The target is a TetR family transcriptional regulator from Roseobacteraceae, possibly a single domain of the full protein.

Target sequence: MARGLARDHAEKRDAIRKGAAEYFAKKGFDRASMSGAAKACGVSKALLYHYYDSKESMLSDILKTHYDHVVEQAEQAAPDGLRALMAALLEAFEHSDAEHKLQLETLHTLPDDLQQPVLSHQRTLVRLMSGALQQQRPDLTGDRLRAATMTVFGIINWVYQWHRPGKGLSRAEFAELAADFAEGGLERL

The site is mostly helical. It takes in target Asp30 and Arg31, the stretches from His100 to His108 and Gln115 to Arg127, and a helix running from Arg146 to Gln161. The binder is a 67-residue minibinder that meets it with helix 1, helix 2 and the loop between them.

Starting binder: SDEERIRRLLGAMAYYVKTIESHSDPNNPDYIIATMWLHEALFPMRILGERVGDTEALELVEKYAGL

A model of the two together, with the target as the first chain:
Amino acid sequence: MARGLARDHAEKRDAIRKGAAEYFAKKGFDRASMSGAAKACGVSKALLYHYYDSKESMLSDILKTHYDHVVEQAEQAAPDGLRALMAALLEAFEHSDAEHKLQLETLHTLPDDLQQPVLSHQRTLVRLMSGALQQQRPDLTGDRLRAATMTVFGIINWVYQWHRPGKGLSRAEFAELAADFAEGGLERL
Amino acid sequence: SDEERIRRLLGAMAYYVKTIESHSDPNNPDYIIATMWLHEALFPMRILGERVGDTEALELVEKYAGL
Repeated sequence: MARGLARDHAEKRDAIRKGAAEYFAKKGFDRASMSGAAKACGVSKALLYHYYDSKESMLSDILKTHYDHVVEQAEQAAPDGLRALMAALLEAFEHSDAEHKLQLETLHTLPDDLQQPVLSHQRTLVRLMSGALQQQRPDLTGDRLRAATMTVFGIINWVYQWHRPGKGLSRAEFAELAADFAEGGLERL
Repeated sequence: SDEERIRRLLGAMAYYVKTIESHSDPNNPDYIIATMWLHEALFPMRILGERVGDTEALELVEKYAGL
């Protein structure tokens, strides 16, 4: 009983976060309001204020929760190596255009204490990727490891610009191609 | 609008540049993260700046592309 109710509340919170993320990204965060977010999510303004004291705290929670998921998937995959890590990241980033846009354009406008949970997750992702590369090539250190890390994230993050659902390779098929590319390149370094 | 998005991207770019310039070690994760986000911002900024004819935005894109 209690576990079922807790799961139902968590699913409702997730739906609110997704609806609010889409509203913020489409409206533009500076023009967005708590009233507009409530309307977009189909909930009362009072309910949103029960969870969040401001749209800034809501944005922080949206982005933190998104990166909680990304980091969880990345941490589960990283022990299995670079290929598994790349696939986990590419899957976790699918269907997150609103969150990506809000991180890119808006996170920096928040007070520092609201930014840090998100930035901490991003630091974890950098360390997991660097670690996976170095696990396969222990001789990669310093500037070469940084460049390799940035190159692989470049492959992964570029999907937001070109990869369209239903057009060509699926995300999973692209993940296999990208991993082949990265592993092959890594061996030639 | 495109102009409003340009303003948001300009603010973001300035923040990422400040982060990059405040770190002396390019292997610091914060430097790496800010560098990646800066360059992600440059792409839509170039497209939007060209679309609306915002030459000042395009000049900043060229300035920051070297970081």

All structures and outcomes here are computed, and none comes from an assay. Each mutant is made from the incumbent, the best design so far, and compared with it.

For p.Arg5Glu + p.Pro26Lys, predicted binding to the target is higher. On binder helix 1, Arg5 forms a salt bridge with target Glu105 but sits near the like-charged Lys101. Glu5 reverses this, pairing with Lys101 and lying near Glu105. In the loop, Lys26 rests against target Arg146 as the proline does, despite their shared charge. Binder Arg8 also gains a salt bridge to target Asp30. The credit cannot be divided, and both changes are carried forward.

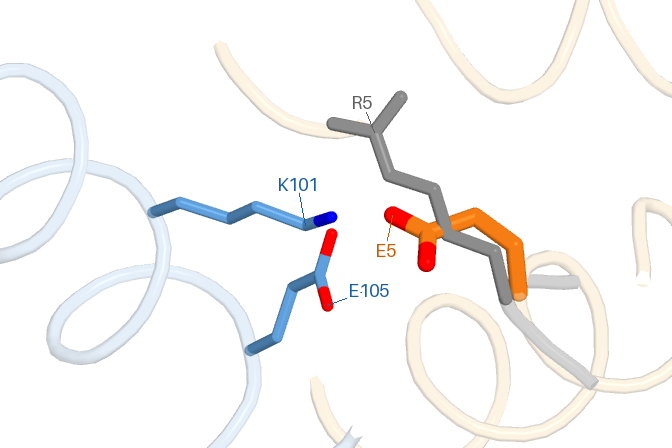
Close-up of p.Arg5Glu with target Lys101 and Glu105, showing the old side chain in gray, the new one in orange and target residues in blue. The close-ups each come from a single predicted structure, whose polar contacts are dashed; the text follows the consensus of the predictions, so the two can differ.

The pair p.Tyr15Lys + p.Tyr31Phe may render the binder less potent than the incumbent, by prediction. Lys15 on helix 1 still lies against target His108 but lacks the tyrosine's hydrogen bond to Gln115. Binder Phe31 makes fuller contact with target Arg146 than Tyr31 does. Losing the ring or the bond at position 15 could be the cost, though neither change is isolated.

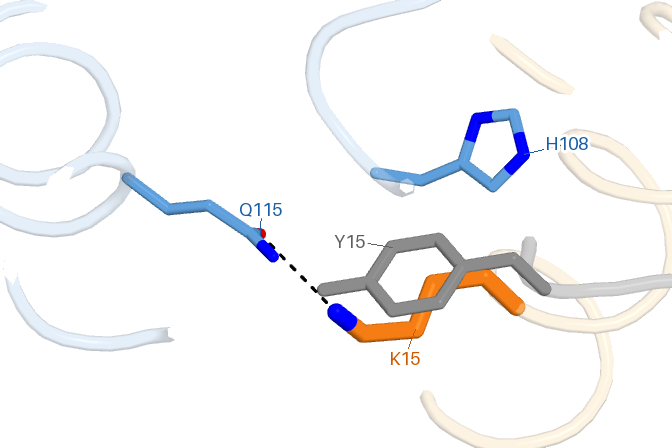
Close-up of p.Tyr15Lys with target His108 and Gln115.

With p.Pro29Ala + p.Ala41Pro, the modelled hold of the binder on the target loosens sharply. Ala29 keeps the proline's contacts with target Arg123 and Val126, and position 41 only grazes Leu104 either way. Proline suits the start of a helix but disrupts its middle, so Pro41 may distort helix 2. Consistent with that, nearby binder Glu40 loses its hydrogen bond to target Asn157, and Phe43 loses contact with Gln161.

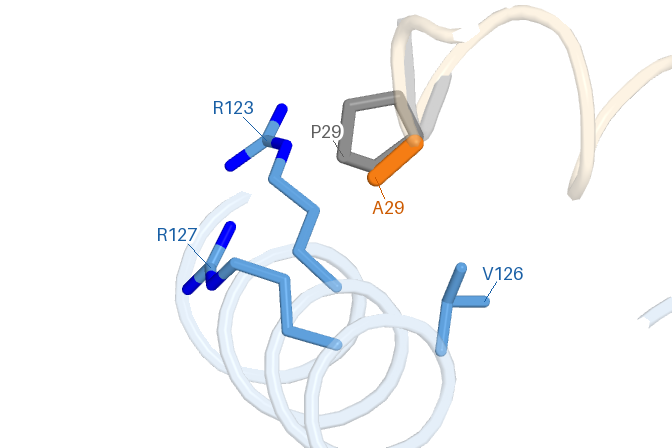
Close-up of p.Pro29Ala with target Arg123, Val126 and Arg127.

The interaction made by the p.Thr35Ser mutant is predicted to keep about the strength of the incumbent. Thr35 on helix 2 packs against target Met150, which serine, a methyl group smaller, hardly reaches. That contact seems to contribute little. The incumbent retains its threonine.

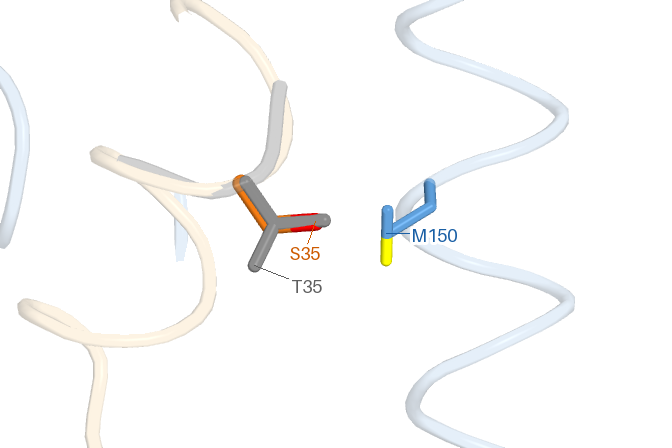
Close-up of p.Thr35Ser with target Met150.

For p.Leu9Met + p.Thr35Ile, computed binding is lower. Met9 on helix 1 keeps the leucine's contacts with target Leu104 and Glu105, and Ile35 stays against Met150. Further along helix 2, binder Phe43 comes away from target Trp158 and Gln161. The new side chains may shift how the binder sits, but their own contacts do not explain the decline.

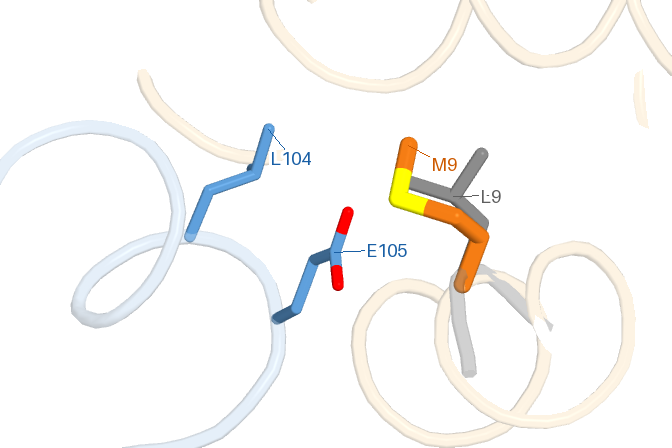
Close-up of p.Leu9Met with target Leu104 and Glu105.

The change p.Tyr31Asp is expected to render the binder far less potent than the incumbent. Binder Tyr31 only brushes target Arg146, and an aspartate might seem a natural partner for that arginine. The mutant, however, cannot be placed on the target with confidence, so there are no new contacts to read. The ring may support the binder's own structure near the start of helix 2.

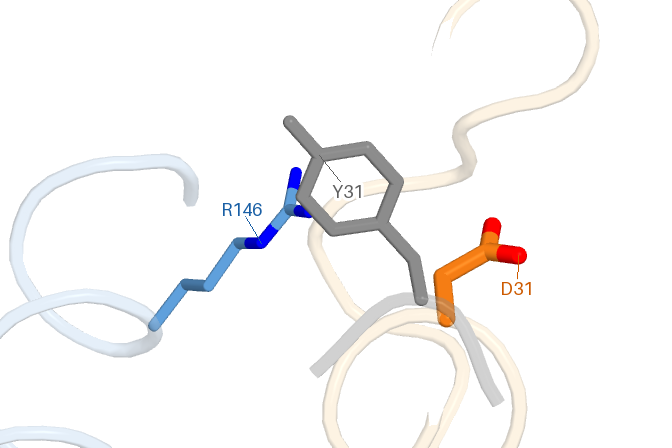
Close-up of p.Tyr31Asp with target Arg146.

With p.Arg8His + p.Tyr15Phe, the binder's predicted hold loosens. Arg8 on helix 1 makes salt bridges to target Asp30 and Glu105. Histidine, shorter and mostly uncharged, replaces them with packing and hydrogen bonds to Asp30 and the Glu105 backbone. Phe15 stays against target His108 but has no hydroxyl for Gln115. Either loss could matter, although a positive charge is the natural fit between two acids.

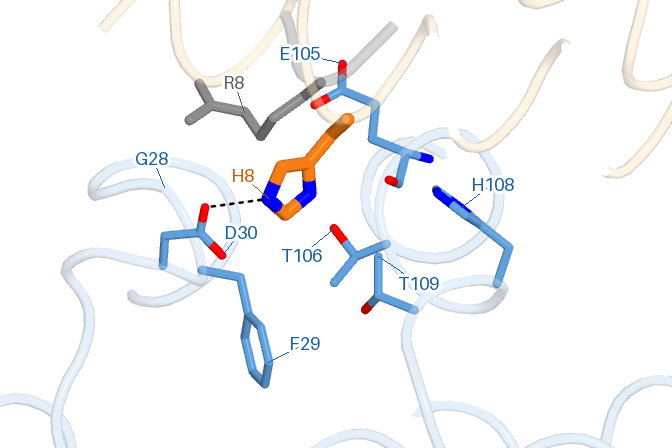
Close-up of p.Arg8His with surrounding target residues, including Asp30, Glu105 and His108.

The modelled interaction of the p.Tyr16Met + p.Glu40Leu mutant loses strength against the incumbent. Tyr16 on helix 1 hydrogen bonds to the target backbone at Gln103 and Leu104, whereas methionine merely skims Leu104. Glu40 on helix 2 hydrogen bonds to target His100 and Asn157, whereas leucine only leans on Asn157. Two sets of polar contacts go at once, and either could account for the result.

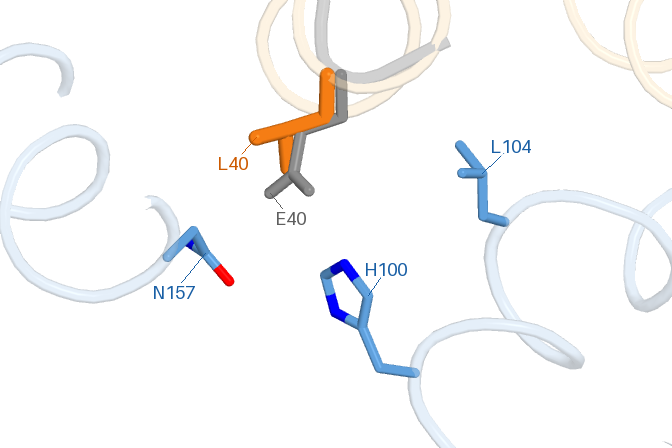
Close-up of p.Glu40Leu with target His100, Leu104 and Asn157.

For p.Glu40Ala, predicted binding is lower. Alanine gives up the hydrogen bonds to target His100 and Asn157 and makes only a faint contact with Leu104. This single change shows that the glutamate matters in its own right, probably because it reaches those polar partners.

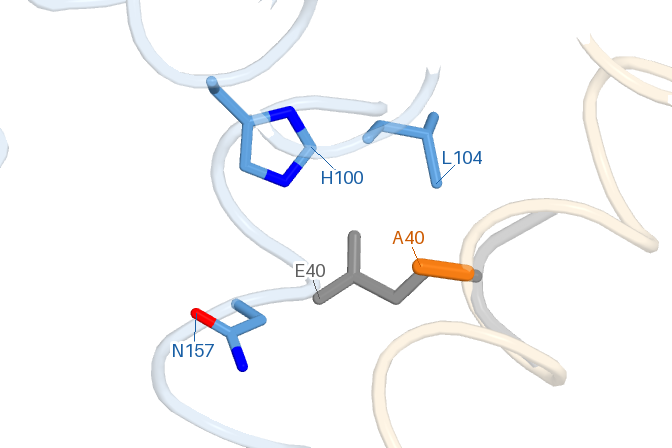
Close-up of p.Glu40Ala with target His100, Leu104 and Asn157.

Together, p.Trp37Asn + p.Glu59Ala may render the binder more potent than the incumbent, as modelled. Trp37 on helix 2 lies against target His100, Gln103 and Leu104 and hydrogen bonds to Gln122. The much smaller asparagine hydrogen bonds to Gln103 and still touches Leu104, which may suit this largely polar patch better. Position 59 on helix 3 has no lasting target contact in either form, though an indirect effect remains possible.

Both changes are carried forward. The gain comes even though binder Tyr15 loses its bond to Gln115, Glu40 its bond to Asn157 and Arg8 its salt bridge to Glu105, so none of these appears essential.

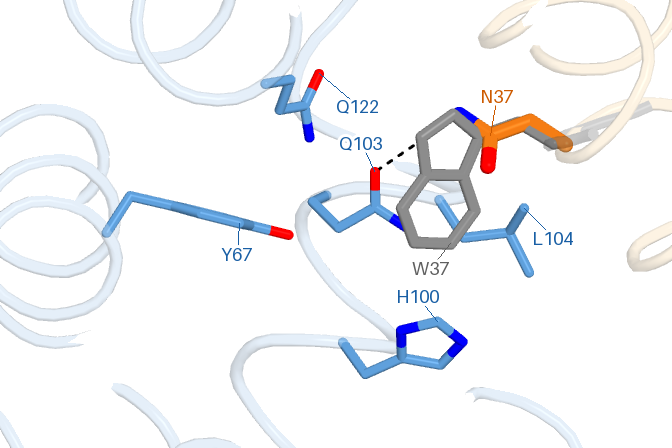
Close-up of p.Trp37Asn with target Tyr67, His100, Gln103, Leu104 and Gln122.

With p.Arg8Ala + p.Glu40Tyr, the computed hold on the target loosens. Ala8 loses the arginine's salt bridge to target Asp30 and its contact with Gly28. Tyr40 still packs against target His100 and Leu104, but it hydrogen bonds to Asn157 instead of His100. The two effects cannot be separated, yet leucine, alanine and tyrosine at position 40 all lack the His100 bond, which suggests that it is the useful one.

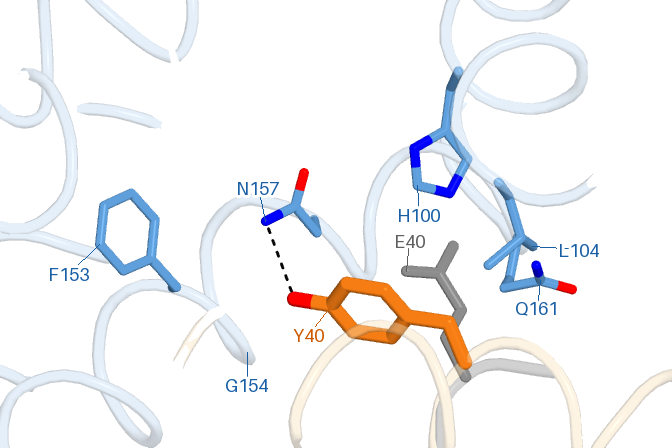
Close-up of p.Glu40Tyr with nearby target residues, including His100, Leu104 and Asn157.

The interaction made by the p.Glu4Gly + p.Arg8Trp mutant is predicted to lose a great deal of strength against the incumbent. Gly4 drops the salt bridge to target Arg31 and may also destabilize helix 1. Trp8 spreads over target Phe29, Asp30, Glu105, Thr106 and Thr109 and adds hydrogen bonds, but it cannot form the salt bridge to Asp30. The broader contact apparently fails to make up for the lost charge pairs.

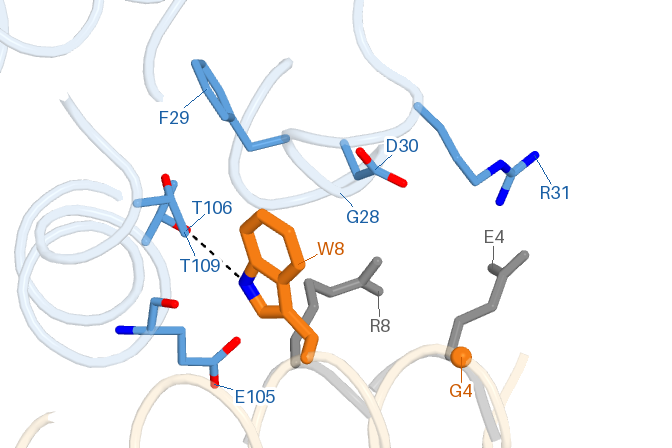
Close-up of p.Glu4Gly + p.Arg8Trp with nearby target residues, including Asp30, Arg31 and Glu105.

For p.Tyr15Thr + p.Ile32Phe, modelled binding is lower. Thr15 keeps contact with target His108 and adds a hydrogen bond to it. On helix 2, Phe32 extends the isoleucine's contacts with target Val126 and Arg146 to Thr149, Met150 and Phe153. Meanwhile, binder Asn27 leaves target Gly142 and Tyr31 leaves Arg146. The larger ring may displace its neighbors, or the loss of Tyr15 may be responsible.

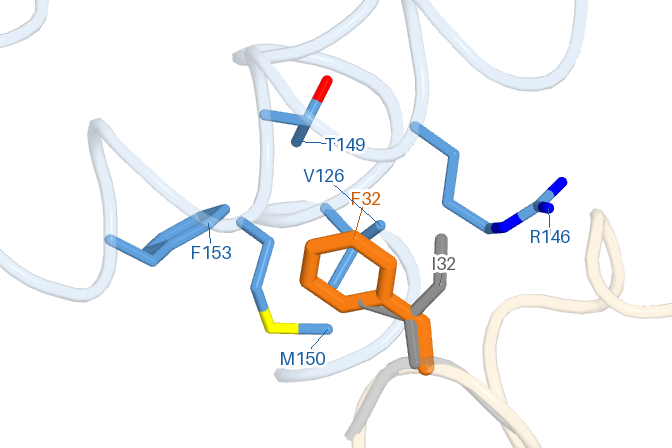
Close-up of p.Ile32Phe with target Val126, Arg146, Thr149, Met150 and Phe153.

The change p.Ile33Leu is expected to leave the binder about as potent as the incumbent. Both side chains pack from helix 2 against target Gln122, Arg123 and Val126, so this patch seems to accept either shape of a medium hydrophobic residue. Ile33 stays.

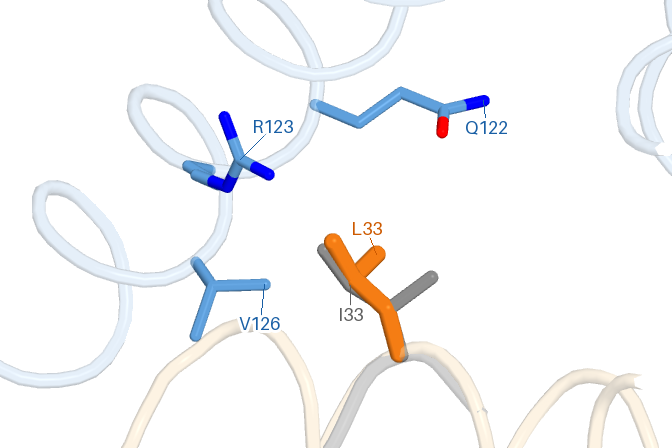
Close-up of p.Ile33Leu with target Gln122, Arg123 and Val126.

With p.Pro44Lys, the binder's predicted hold tightens. Pro44 makes no stable target contact, while the long lysine side chain reaches target Leu104. Binder Arg8 also regains its salt bridge to Glu105. The benefit may come from the new packing, from removing a proline within helix 2, or from both. The change is carried forward.

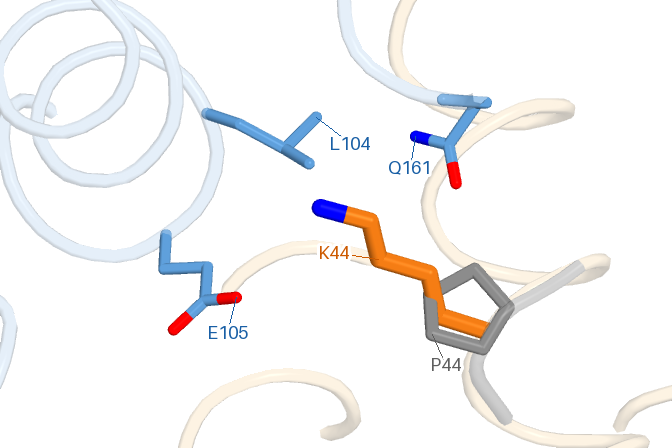
Close-up of p.Pro44Lys with target Leu104, Glu105 and Gln161.

The computed interaction of the p.Ile32Trp + p.Lys44Asn mutant loses strength against the incumbent. Trp32 keeps the contact with target Arg146 but loses Val126, and Asn44 trades packing on Leu104 for a hydrogen bond to Gln161. Binder Lys26 and Asn27 also lose contacts, and Asn37 no longer bonds to Gln103. As with phenylalanine, a ring at position 32 may crowd the loop, though neither ring is tested alone.

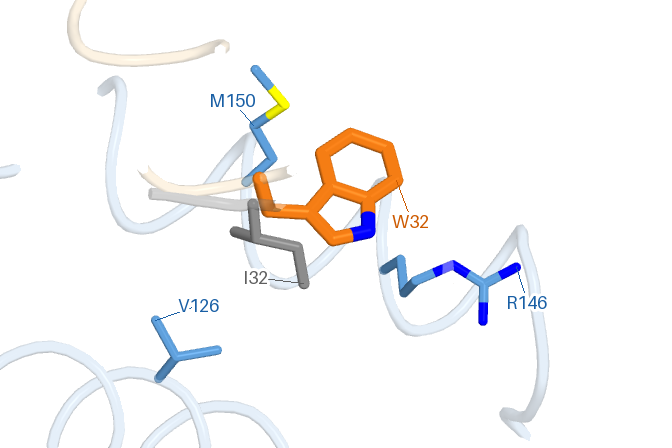
Close-up of p.Ile32Trp with target Val126, Arg146 and Met150.

The best design overall carries p.Arg5Glu + p.Pro26Lys + p.Trp37Asn + p.Pro44Lys + p.Glu59Ala. Its predicted binding is far better than that of the start, and its interface is modelled with confidence.

Final binder: SDEEEIRRLLGAMAYYVKTIESHSDKNNPDYIIATMNLHEALFKMRILGERVGDTEALALVEKYAGL

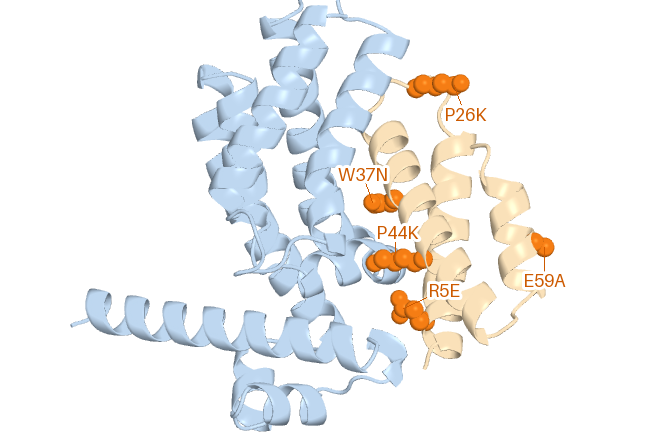
The whole final complex, with the target in pale blue, the binder in pale orange and side chains that differ from the start as orange spheres.

On helix 1, the predictions favor charges that match the target: binder Glu4 for target Arg31, Glu5 for Lys101, and Arg8 for Asp30 and Glu105. They also favor keeping Tyr15 against target His108 and Tyr16 bonded to the backbone of Gln103 and Leu104. All these preferences come from paired changes.

On helix 2, they favor medium aliphatic side chains at binder positions 32 and 33, against target Val126, with isoleucine or leucine serving at 33. Binder Met36 covers target Met150 and Phe153, though it is never varied, and position 35 accepts threonine or serine. Around target His100, Gln103 and Leu104, the favored set is a small polar Asn37, a hydrogen-bonding Glu40 and a long Lys44, with single changes supporting the last two.

The predictions argue against proline in the middle of helix 2, aspartate in place of binder Tyr31 and, less directly, large rings at positions 8 and 32. Extra contact is a poor guide here, since several mutants that touch more of the target have weaker predicted binding.